# Fitting a helical minibinder to a VOC family protein

A glutamate sits beside a patch of aromatic and aliphatic side chains on the strands of our target, a VOC family protein from Nocardiaceae. In the starting design, a 68-residue minibinder, a tyrosine reaches into this patch and hydrogen-bonds to it.

Target sequence, possibly a single domain: MSVNKSNPPFAHPNQVPVGTTPPIFSDTLQIGIIVRNLDETMRTYIDDYGIGPWTVYDFNDETVDEMIVDGAPQRYSMRLATAMIGKLQWELIEPTSGDTIYSRFLAEHGEGVQHIALDVDNYEHTVDRLHALGKKSTQSGRMGGVTYSYFSTESDLKVAIELYSQKLS

Starting binder: NVEEKLKMYLYAGFPLMRRIERKIEELSGGDPDFDIDEAIESDPEFRELMELFREMMKMMEELMKQLQ

Predicted complex (target, then binder):
């Protein structure tokens, strides 16, 4: 007695082939983690896990231009720190002001991985493909010739993603 | 603030360098005769990335002089 229901099994259980849809992402750059206290978390990472060295940044309306949340200009601020483990950047974010994707994550889920930053071959084409899947930019800002933009992909990818646009200004 | 601006260029530099590295790997294909200058002339996307990199390095150098 065998009854198939929702999804057919993959044809090769030890290897799942790529489909016909062109790849949408080209590299994984960063793991983004939202924390309540940046200094305490960094101290644990350094002292107990030997992760470092860290660079600390202040993101606010004096260091980041074109701050957008939910499609409208908004001021927000955060402290963040980055370190490398191999080729992946680990980013710890302590939100400090504003109603942002970071502060909402803390309220809803507590501390944890909130996003993965990805690289793409063609930013505008990737954004068009995300829009076709019903995913819109939720938050963005511009610094140092780079625009960062978040997309709420949690329902599909089980994590939010961040993309970068690199254009001469 | 000069220090804060310098940090923003350092932050932005990471994704830019990763994209440049990936583009070089794509363009070279492992060719030991790969010529970066020829690639800059023939690939508009790579040229734009290298221009952005050069401008970033120039701005960082100018900011570092102000910290002296």
């Amino acid at each position: 007695m065998s009854v198939n229901k929702s999804n057919p099994p993959f044809a090769h259980p030890n290897q799942v082939p790529v489909g016909t849809t062109p790849p949408i992402f080209s590299d994984t750059l960063q793991i983004g983690i939202i924390v309540r206290n940046l200094d305490e978390t960094m101290r644990t990472y350094i002292d107990d896990y030997g992760i470092g060295p860290w660079t600390v940044y202040d993101f606010n309306d004096e260091t980041v231009d074109e701050m957008i949340v939910d499609g409208a200009p908004q001021r927000y601020s955060m402290r963040l720190a980055t370190a490398m483990i191999g080729k992946l950047q680990w980013e710890l974010i302590e939100p400090t002001s504003g109603d942002t994707i970071y502060s909402r994550f803390l309220a809803e889920h507590g501390e944890g991985v909130q996003h993965i930053a990805l690289d793409v071959d063609n930013y505008e084409h990737t954004v068009d493909r995300l829009h076709a899947l019903g995913k819109k930019s939720t938050q963005s800002g511009r610094m140092g010739g780079v625009t960062y933009s978040y997309f709420s992909t949690e329902s599909d990818l089980k994590v939010a993603i961040e993309l970068y646009s690199q254009k001469l200004s | 603030n000069v220090e804060e601006k310098l940090k923003m260029y350092l932050y932005a530099g990471f994704p830019l360098m990763r994209r440049i590295e990936r583009k070089i790997e794509e363009l070279s294909g492992g060719d030991p005769d790969f010529d970066i200058d020829e690639a800059i002339e023939s690939d508009p996307e790579f040229r734009e990335l290298m221009e952005l990199f050069r401008e970033m390095m120039k701005m960082m150098e100018e900011l570092m002089k102000q910290l002296q």

Every structure here, and every gain, loss or tie, comes from computation rather than measurement.

The binder's helix 1 makes most of the contacts, while helix 3 meets the target's C-terminal end. Each mutant is built on the best binder so far, the working design, and compared with it. Mutations are always in the binder.

## Mutant 1

We begin with Met8→Leu, Ala12→Val and Leu67→Met. In helix 1, Met8 lies against the target's Tyr57, Phe59, Thr63 and Met143, and Ala12 against its Gly144 and Val146. Leu67, in helix 3, has no lasting contact.

The modelled interaction gets weaker, so the starting design stays. Leu8 loses the target's Tyr57, Val12 trades Gly144 for Met143, and Met67 remains uninvolved. Branched side chains may fit this surface less well, though the mutations cannot be judged separately.

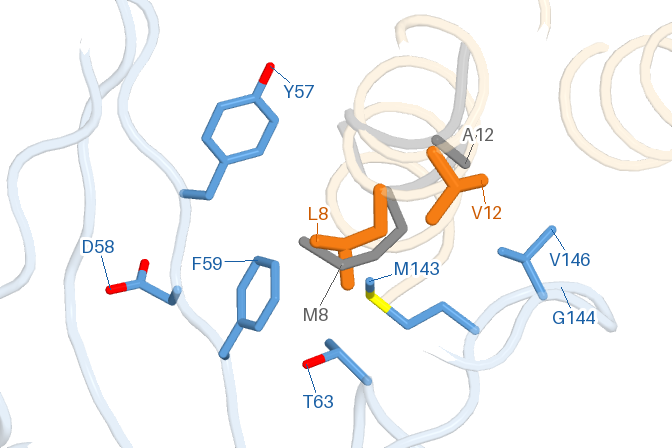
Met8→Leu and Ala12→Val near target Tyr57, Met143 and Val146, with old side chains gray, new ones orange and target residues blue. Here and below, any dashes link polar atoms that lie close in one sampled model; some don't hold up in repeat predictions, and the text doesn't count them.

## Mutant 2

Ala12→Glu alone places a charge where a methyl group meets the target's Gly144 and Val146.

The result is a weaker modelled interaction. Glu12 keeps only Val146, and the binder's Tyr9 also loses Gly144. A carboxylate is probably too large and too polar for this close approach.

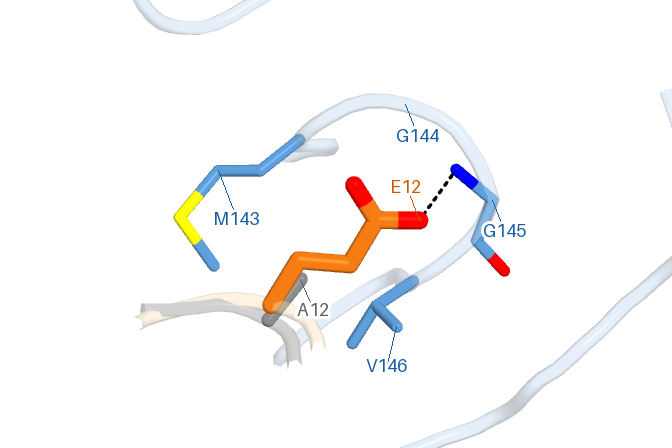
Ala12→Glu beside target Met143, Gly144 and Val146.

## Mutant 3

Glu4→Gly removes an acid near the start of helix 1 that sits close to the target's Asp58.

The modelled interaction gets stronger, and this becomes the working design. Gly4 only grazes the target's Thr63, while the binder's Lys5 gains a salt bridge to target Asp65. Since glycine offers almost no surface, relief of charge repulsion is the likely benefit.

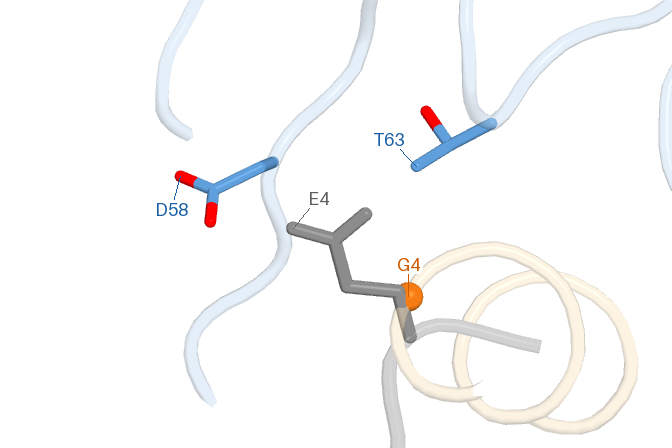
Glu4→Gly with target Asp58 and Thr63.

## Mutant 4

Next come Lys23→Met and Leu52→Val. Lys23, in helix 1, has no regular partner; Leu52, in helix 3, rests on the target's Gln166 and Leu168.

Together they strengthen the modelled interaction, and both are carried forward. Met23 makes no stable contact, but Val52 adds the target's Gly145 and Lys167, and the binder's Tyr9 gains a hydrogen bond to target Asp65. Valine may let helix 3 settle closer, although the pair shares the credit.

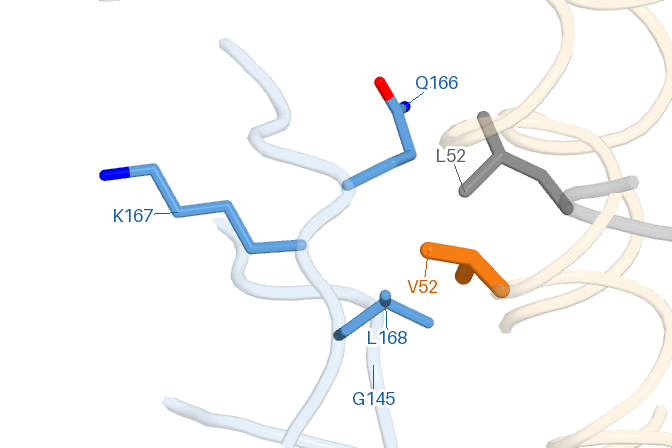
Leu52→Val among target Gly145, Gln166, Lys167 and Leu168.

## Mutant 5

Phe14→Leu is paired with Glu55→Lys. Midway along helix 1, Phe14 covers the target's Leu29, Met84 and Gln89. Glu55, in helix 3, hydrogen-bonds to target Ser169.

This time the modelled interaction weakens. Leu14 merely brushes the target's Tyr57 and Gln89, and Lys55 gives up the hydrogen bond for a glancing contact with Leu168. Leucine seems too small to replace the ring, but either loss could matter.

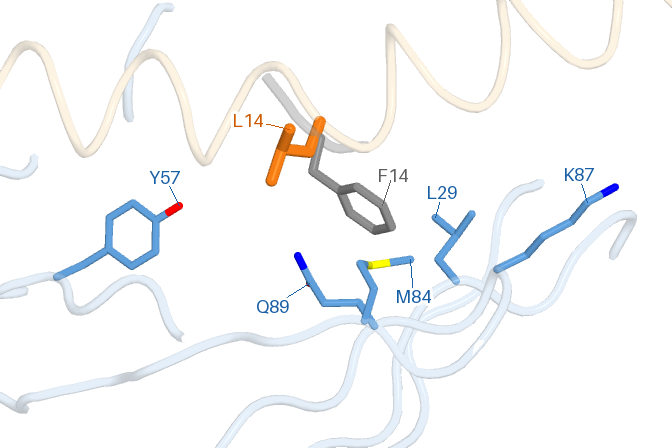
Phe14→Leu near target Leu29, Met84 and Gln89.

## Mutant 6

Arg18→Ala shortens a helix 1 residue that forms a salt bridge with the target's Asp27, hydrogen-bonds to its Lys87 backbone and touches its Leu29.

The modelled interaction is essentially unchanged, and Arg18 stays. Ala18 retains only the Leu29 contact. The polar bonds may do little more than repay the cost of stripping water from the charged groups.

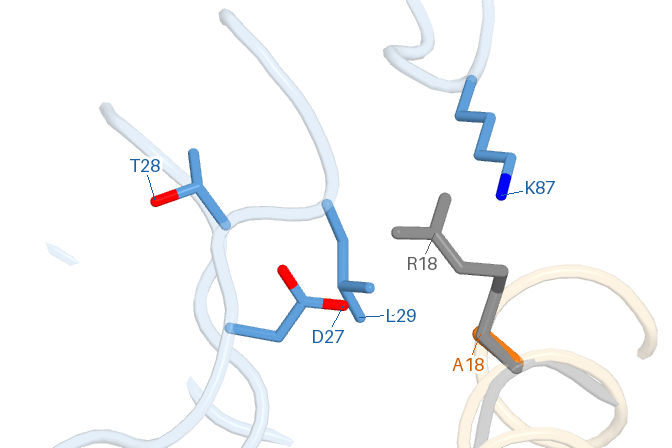
Arg18→Ala with target Asp27, Leu29 and Lys87.

## Mutant 7

Glu45→Asp trims a helix 3 side chain that skims the target's Asp121 and Asn122.

No real difference appears in the modelled interaction, so Glu45 remains. Asp45 has no persistent contact, suggesting that this peripheral position had little to lose.

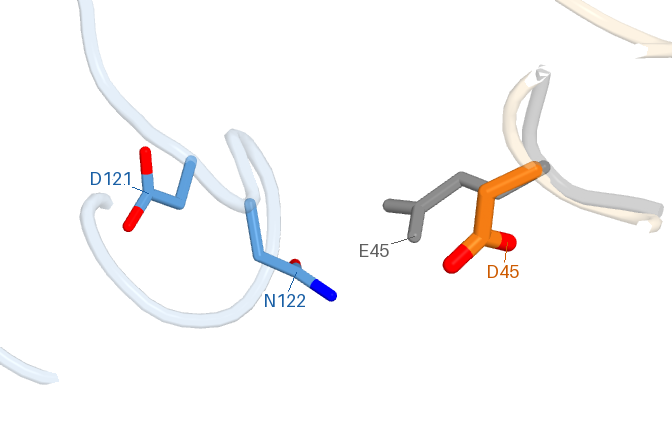
Glu45→Asp near target Asp121 and Asn122.

## Mutant 8

Val52→Phe puts a ring where valine meets the target's Gly145, Gln166, Lys167 and Leu168.

The modelled interaction holds level, and Val52 is kept. Phe52 preserves those contacts and adds target Val146, but the binder's Tyr9 loses target Asp65 and Met143. Gains and losses may cancel; the position appears to accept nonpolar side chains of quite different sizes.

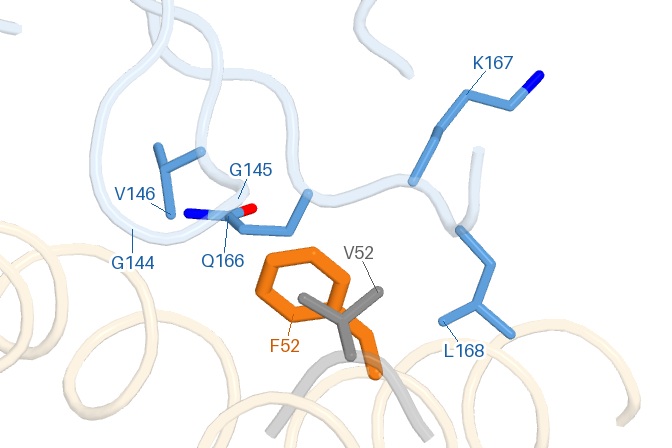
Val52→Phe against target Gly145, Val146, Gln166 and Leu168.

## Mutant 9

Arg22→Tyr replaces a helix 1 residue that forms salt bridges with the target's Asp119 and Asp121 and a hydrogen bond to its Val120 backbone.

The modelled interaction is about as strong as before, leaving Arg22 in place. Tyr22 leans on target Ser26, while the binder's Arg19 picks up a salt bridge to Asp121. That neighboring arginine may compensate.

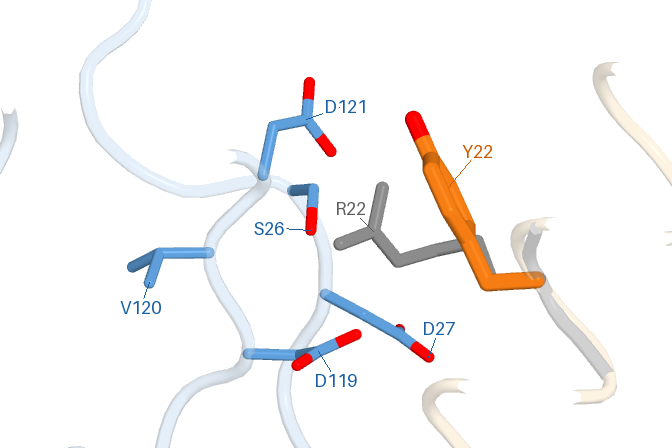
Arg22→Tyr with target Ser26, Asp119 and Asp121.

## Mutant 10

This mutant combines Met8→Arg, Tyr11→Trp and Glu45→Tyr. Met8 touches the target's Tyr57, Phe59, Thr63, Val64 and Met143. Tyr11, the tyrosine from the opening, bonds to target Glu91 amid Tyr57, Leu80, Thr82 and Met143. Glu45 skims target Asp121 and Asn122.

The combination weakens the modelled interaction. Arg8 hydrogen-bonds to the target's Glu62 backbone but leaves both aromatic rings. Trp11 reaches new target residues, including Tyr148 and Tyr164, yet loses Glu91, Leu80 and Thr82. Tyr45 finds no partner. Both the charge at position 8 and the missing hydroxyl at 11 are plausible costs.

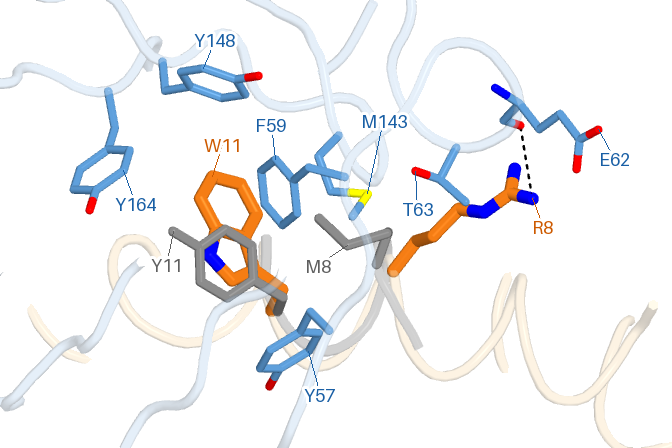
Tyr11→Trp and Met8→Arg among target Tyr57, Phe59, Glu62 and Met143.

## Mutant 11

Met8→Leu returns with Arg22→Leu and Glu48→Arg. Met8 lies on the target patch around Phe59, Arg22 pairs with target Asp119 and Asp121, and Glu48, in helix 3, lightly touches target Lys167 and Leu168.

The modelled interaction comes out weaker. Leu8 loses the target's Val64, Leu22 only grazes its Asp27, and Arg48 makes no lasting contact. Because tyrosine was tolerated at 22, the lost salt bridges alone are an unconvincing explanation. Leucine's fit at 8, or a positive charge near target Lys167, may contribute.

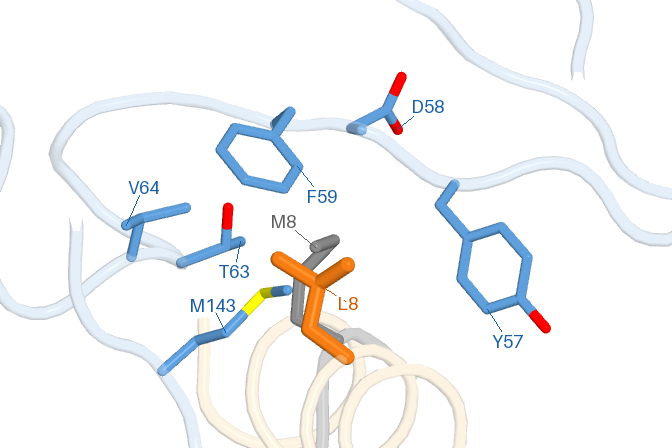
Met8→Leu near target Tyr57, Phe59, Val64 and Met143.

## Mutant 12

Arg18→Leu comes with Glu48→Ser. Arg18 engages the target's Asp27, Leu29 and Lys87, while Glu48 brushes its Lys167 and Leu168.

A weaker modelled interaction follows. Leu18 keeps only Leu29, and Ser48 has no partner. Elsewhere, the binder's Phe14 loses target Leu29 and its Glu51 loses target Leu168. Alanine at 18 shed the same polar bonds harmlessly, so leucine may be disturbing Phe14, or Glu48 may matter more than its light contacts suggest.

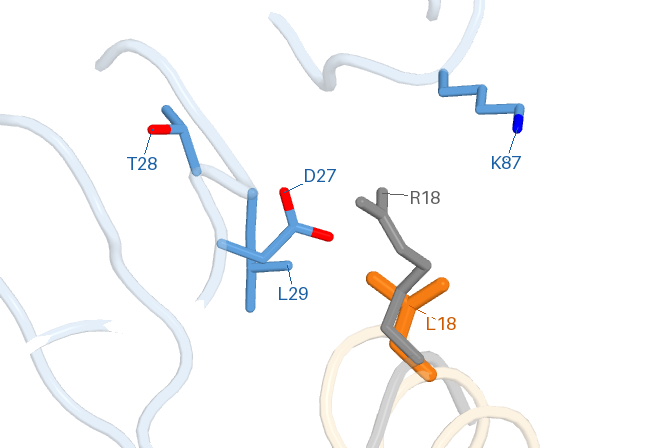
Arg18→Leu beside target Asp27, Leu29 and Lys87.

## Mutant 13

Helix 1 now receives Lys7→Gln, Tyr9→Glu and Arg22→Asn. Lys7 rests on the target's Tyr57 and hydrogen-bonds to its Val56 backbone. Tyr9 bonds to target Asp65 and touches Met143 and Gly144; Arg22 pairs with target Asp119 and Asp121.

The modelled interaction hardly moves, and none is adopted. Gln7 keeps Tyr57, Glu9 just reaches Gly144, and Asn22 hydrogen-bonds to target Asp27 and Asp119. The binder's Arg19 again takes up Asp121. These positions seem adaptable, though opposing effects could be hidden.

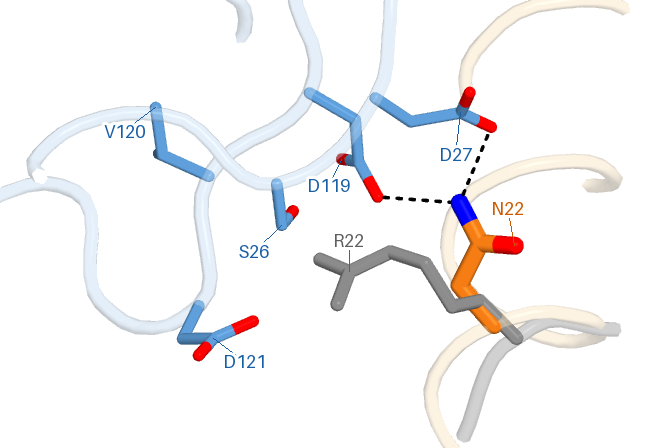
Arg22→Asn with target Asp27, Asp119 and Asp121.

## Mutant 14

Lys7→Glu reverses the charge of the residue that touches the target's Tyr57 and bonds to its Val56 backbone.

The modelled interaction stays much the same, so Lys7 remains. Glu7 loses the hydrogen bond but, like glutamine, still lies against Tyr57. The carbon portion common to these side chains probably matters more than the tip.

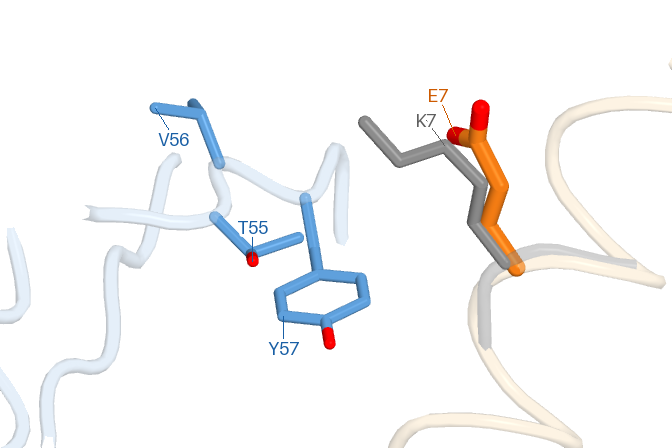
Lys7→Glu near target Val56 and Tyr57.

## Mutant 15

Phe14→Gln, on its own, substitutes an amide for the ring that covers the target's Leu29, Met84 and Gln89.

The modelled interaction gets weaker. Gln14 hydrogen-bonds to target Tyr57 and Gln89 but abandons Leu29 and Met84. New polar bonds apparently cannot replace the buried nonpolar surface, a reading that also fits the leucine in mutant 5.

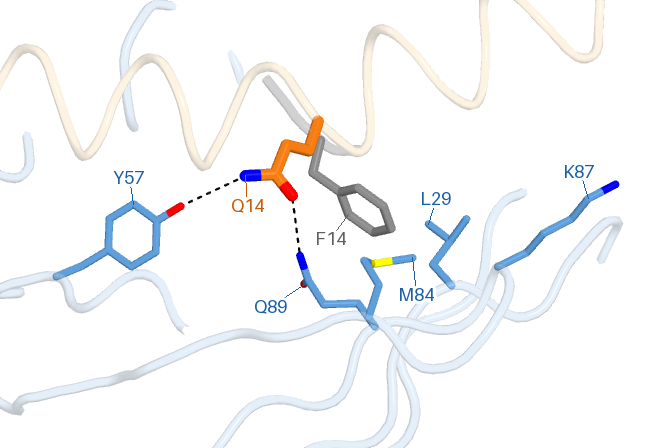
Phe14→Gln among target Leu29, Tyr57, Met84 and Gln89.

## Mutant 16

Glu45→Thr and Glu51→Phe both alter helix 3. Glu45 skims the target's Asp121 and Asn122, and Glu51 rests on its Leu168.

The pair leaves the modelled interaction about even and is not kept. Thr45 has no regular contact, and Phe51 simply takes over Leu168. This edge may be too exposed to reward a ring.

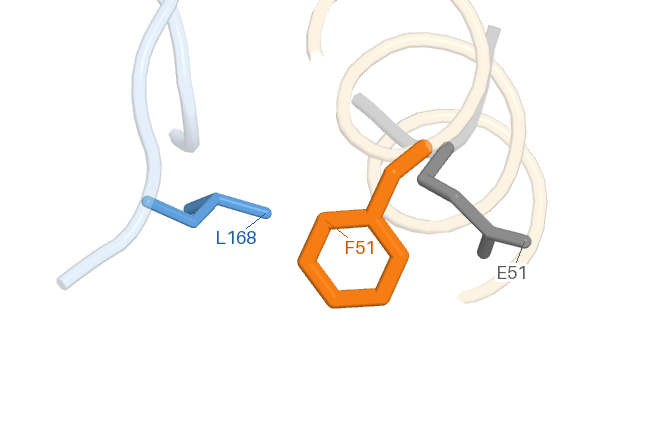
Glu51→Phe beside target Leu168.

## Mutant 17

Phe14→His, Leu16→His and Val52→Ser make nonpolar positions polar. Phe14 covers the target's Leu29, Met84 and Gln89; Leu16, in helix 1, touches its Val146 and Gln166; and Val52 meets its Gly145 and Gln166 through Leu168.

Here the modelled interaction weakens. His14 loses Leu29, while His16 and Ser52 each exchange their packing for a hydrogen bond to the target's Gln166 backbone. Lost nonpolar contact is the likely cause, though its share at each position is unknown.

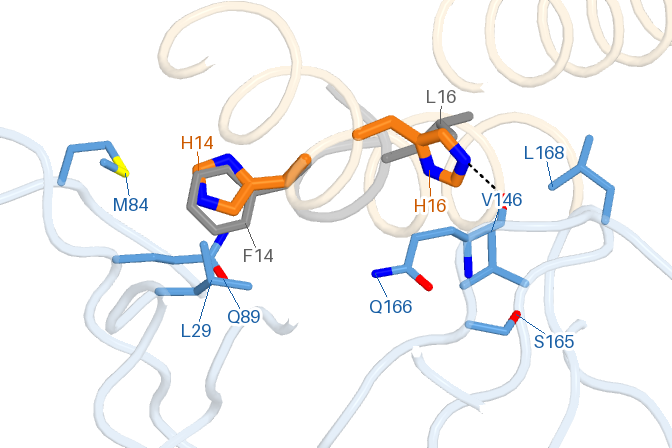
Phe14→His and Leu16→His near target Leu29, Met84, Val146 and Gln166.

## Mutant 18

Gly4→Leu, Arg19→His and Met56→His are made together. Gly4 grazes the target's Thr63. Arg19 lies on target Asp119 and bonds to the Asp121 backbone, and Met56, in helix 3, touches target Met143 and Gly144.

The modelled interaction grows stronger, and all three are kept. Leu4 settles against Thr63. His19 hydrogen-bonds to the target's Asp119, Gln166 and Val120 backbone, whereas His56 has no stable contact. The binder's Met23 now reaches target Asp121. The compact histidine at 19 and the added surface at 4 plausibly outweigh the loss at 56, but no mutation is isolated.

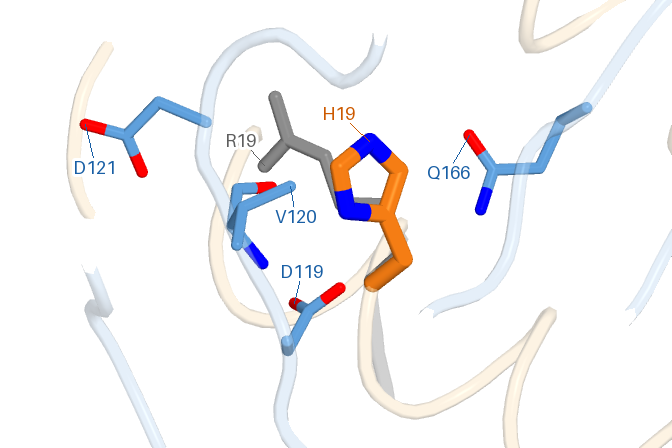
Arg19→His with target Asp119, Val120, Asp121 and Gln166.

## What the predictions favor

Mutant 18 is the best design overall, carrying Leu4, His19, Met23, Val52 and His56. Its modelled interaction is far stronger than that of the starting design, and its interface is predicted with confidence.

Final binder: NVELKLKMYLYAGFPLMRHIERMIEELSGGDPDFDIDEAIESDPEFRELMEVFREHMKMMEELMKQLQ

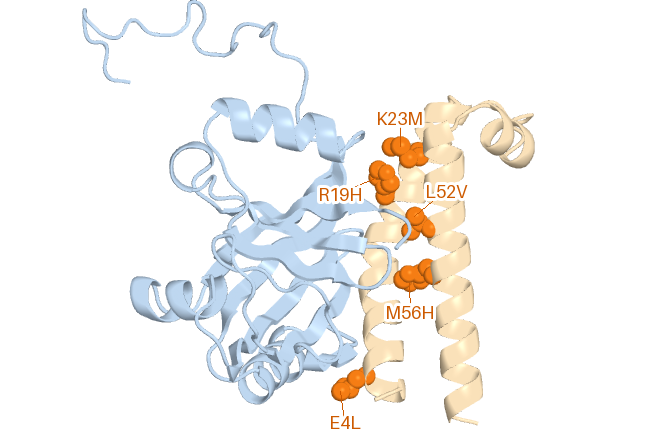
The final complex, with the target pale blue, the binder pale orange and side chains that differ from the start as orange spheres.

The predictions favor a largely nonpolar face on helix 1. The best-supported choices are phenylalanine at 14, over the target's Leu29 and Met84, and a small, uncharged residue at 12, beside its Val146. Met8 against target Met143, Tyr11 bonded to target Glu91 and Leu16 on target Val146 also look worth keeping, although they were changed only in combinations.

Around this core, the models favor an uncharged residue at 4, histidine at 19 between the target's Asp119 and Gln166, and a nonpolar residue at 52 against its C-terminal end. Binder positions 7, 18, 22, 45 and 51 accept some substitutions with little predicted effect, even where salt bridges disappear. Both mutants that replace Glu48 fare worse, so it merits caution.

Above all, the predictions argue against an acid at 4 near the target's Asp58, an acid at 12, and trading the packing of Phe14 for hydrogen bonds.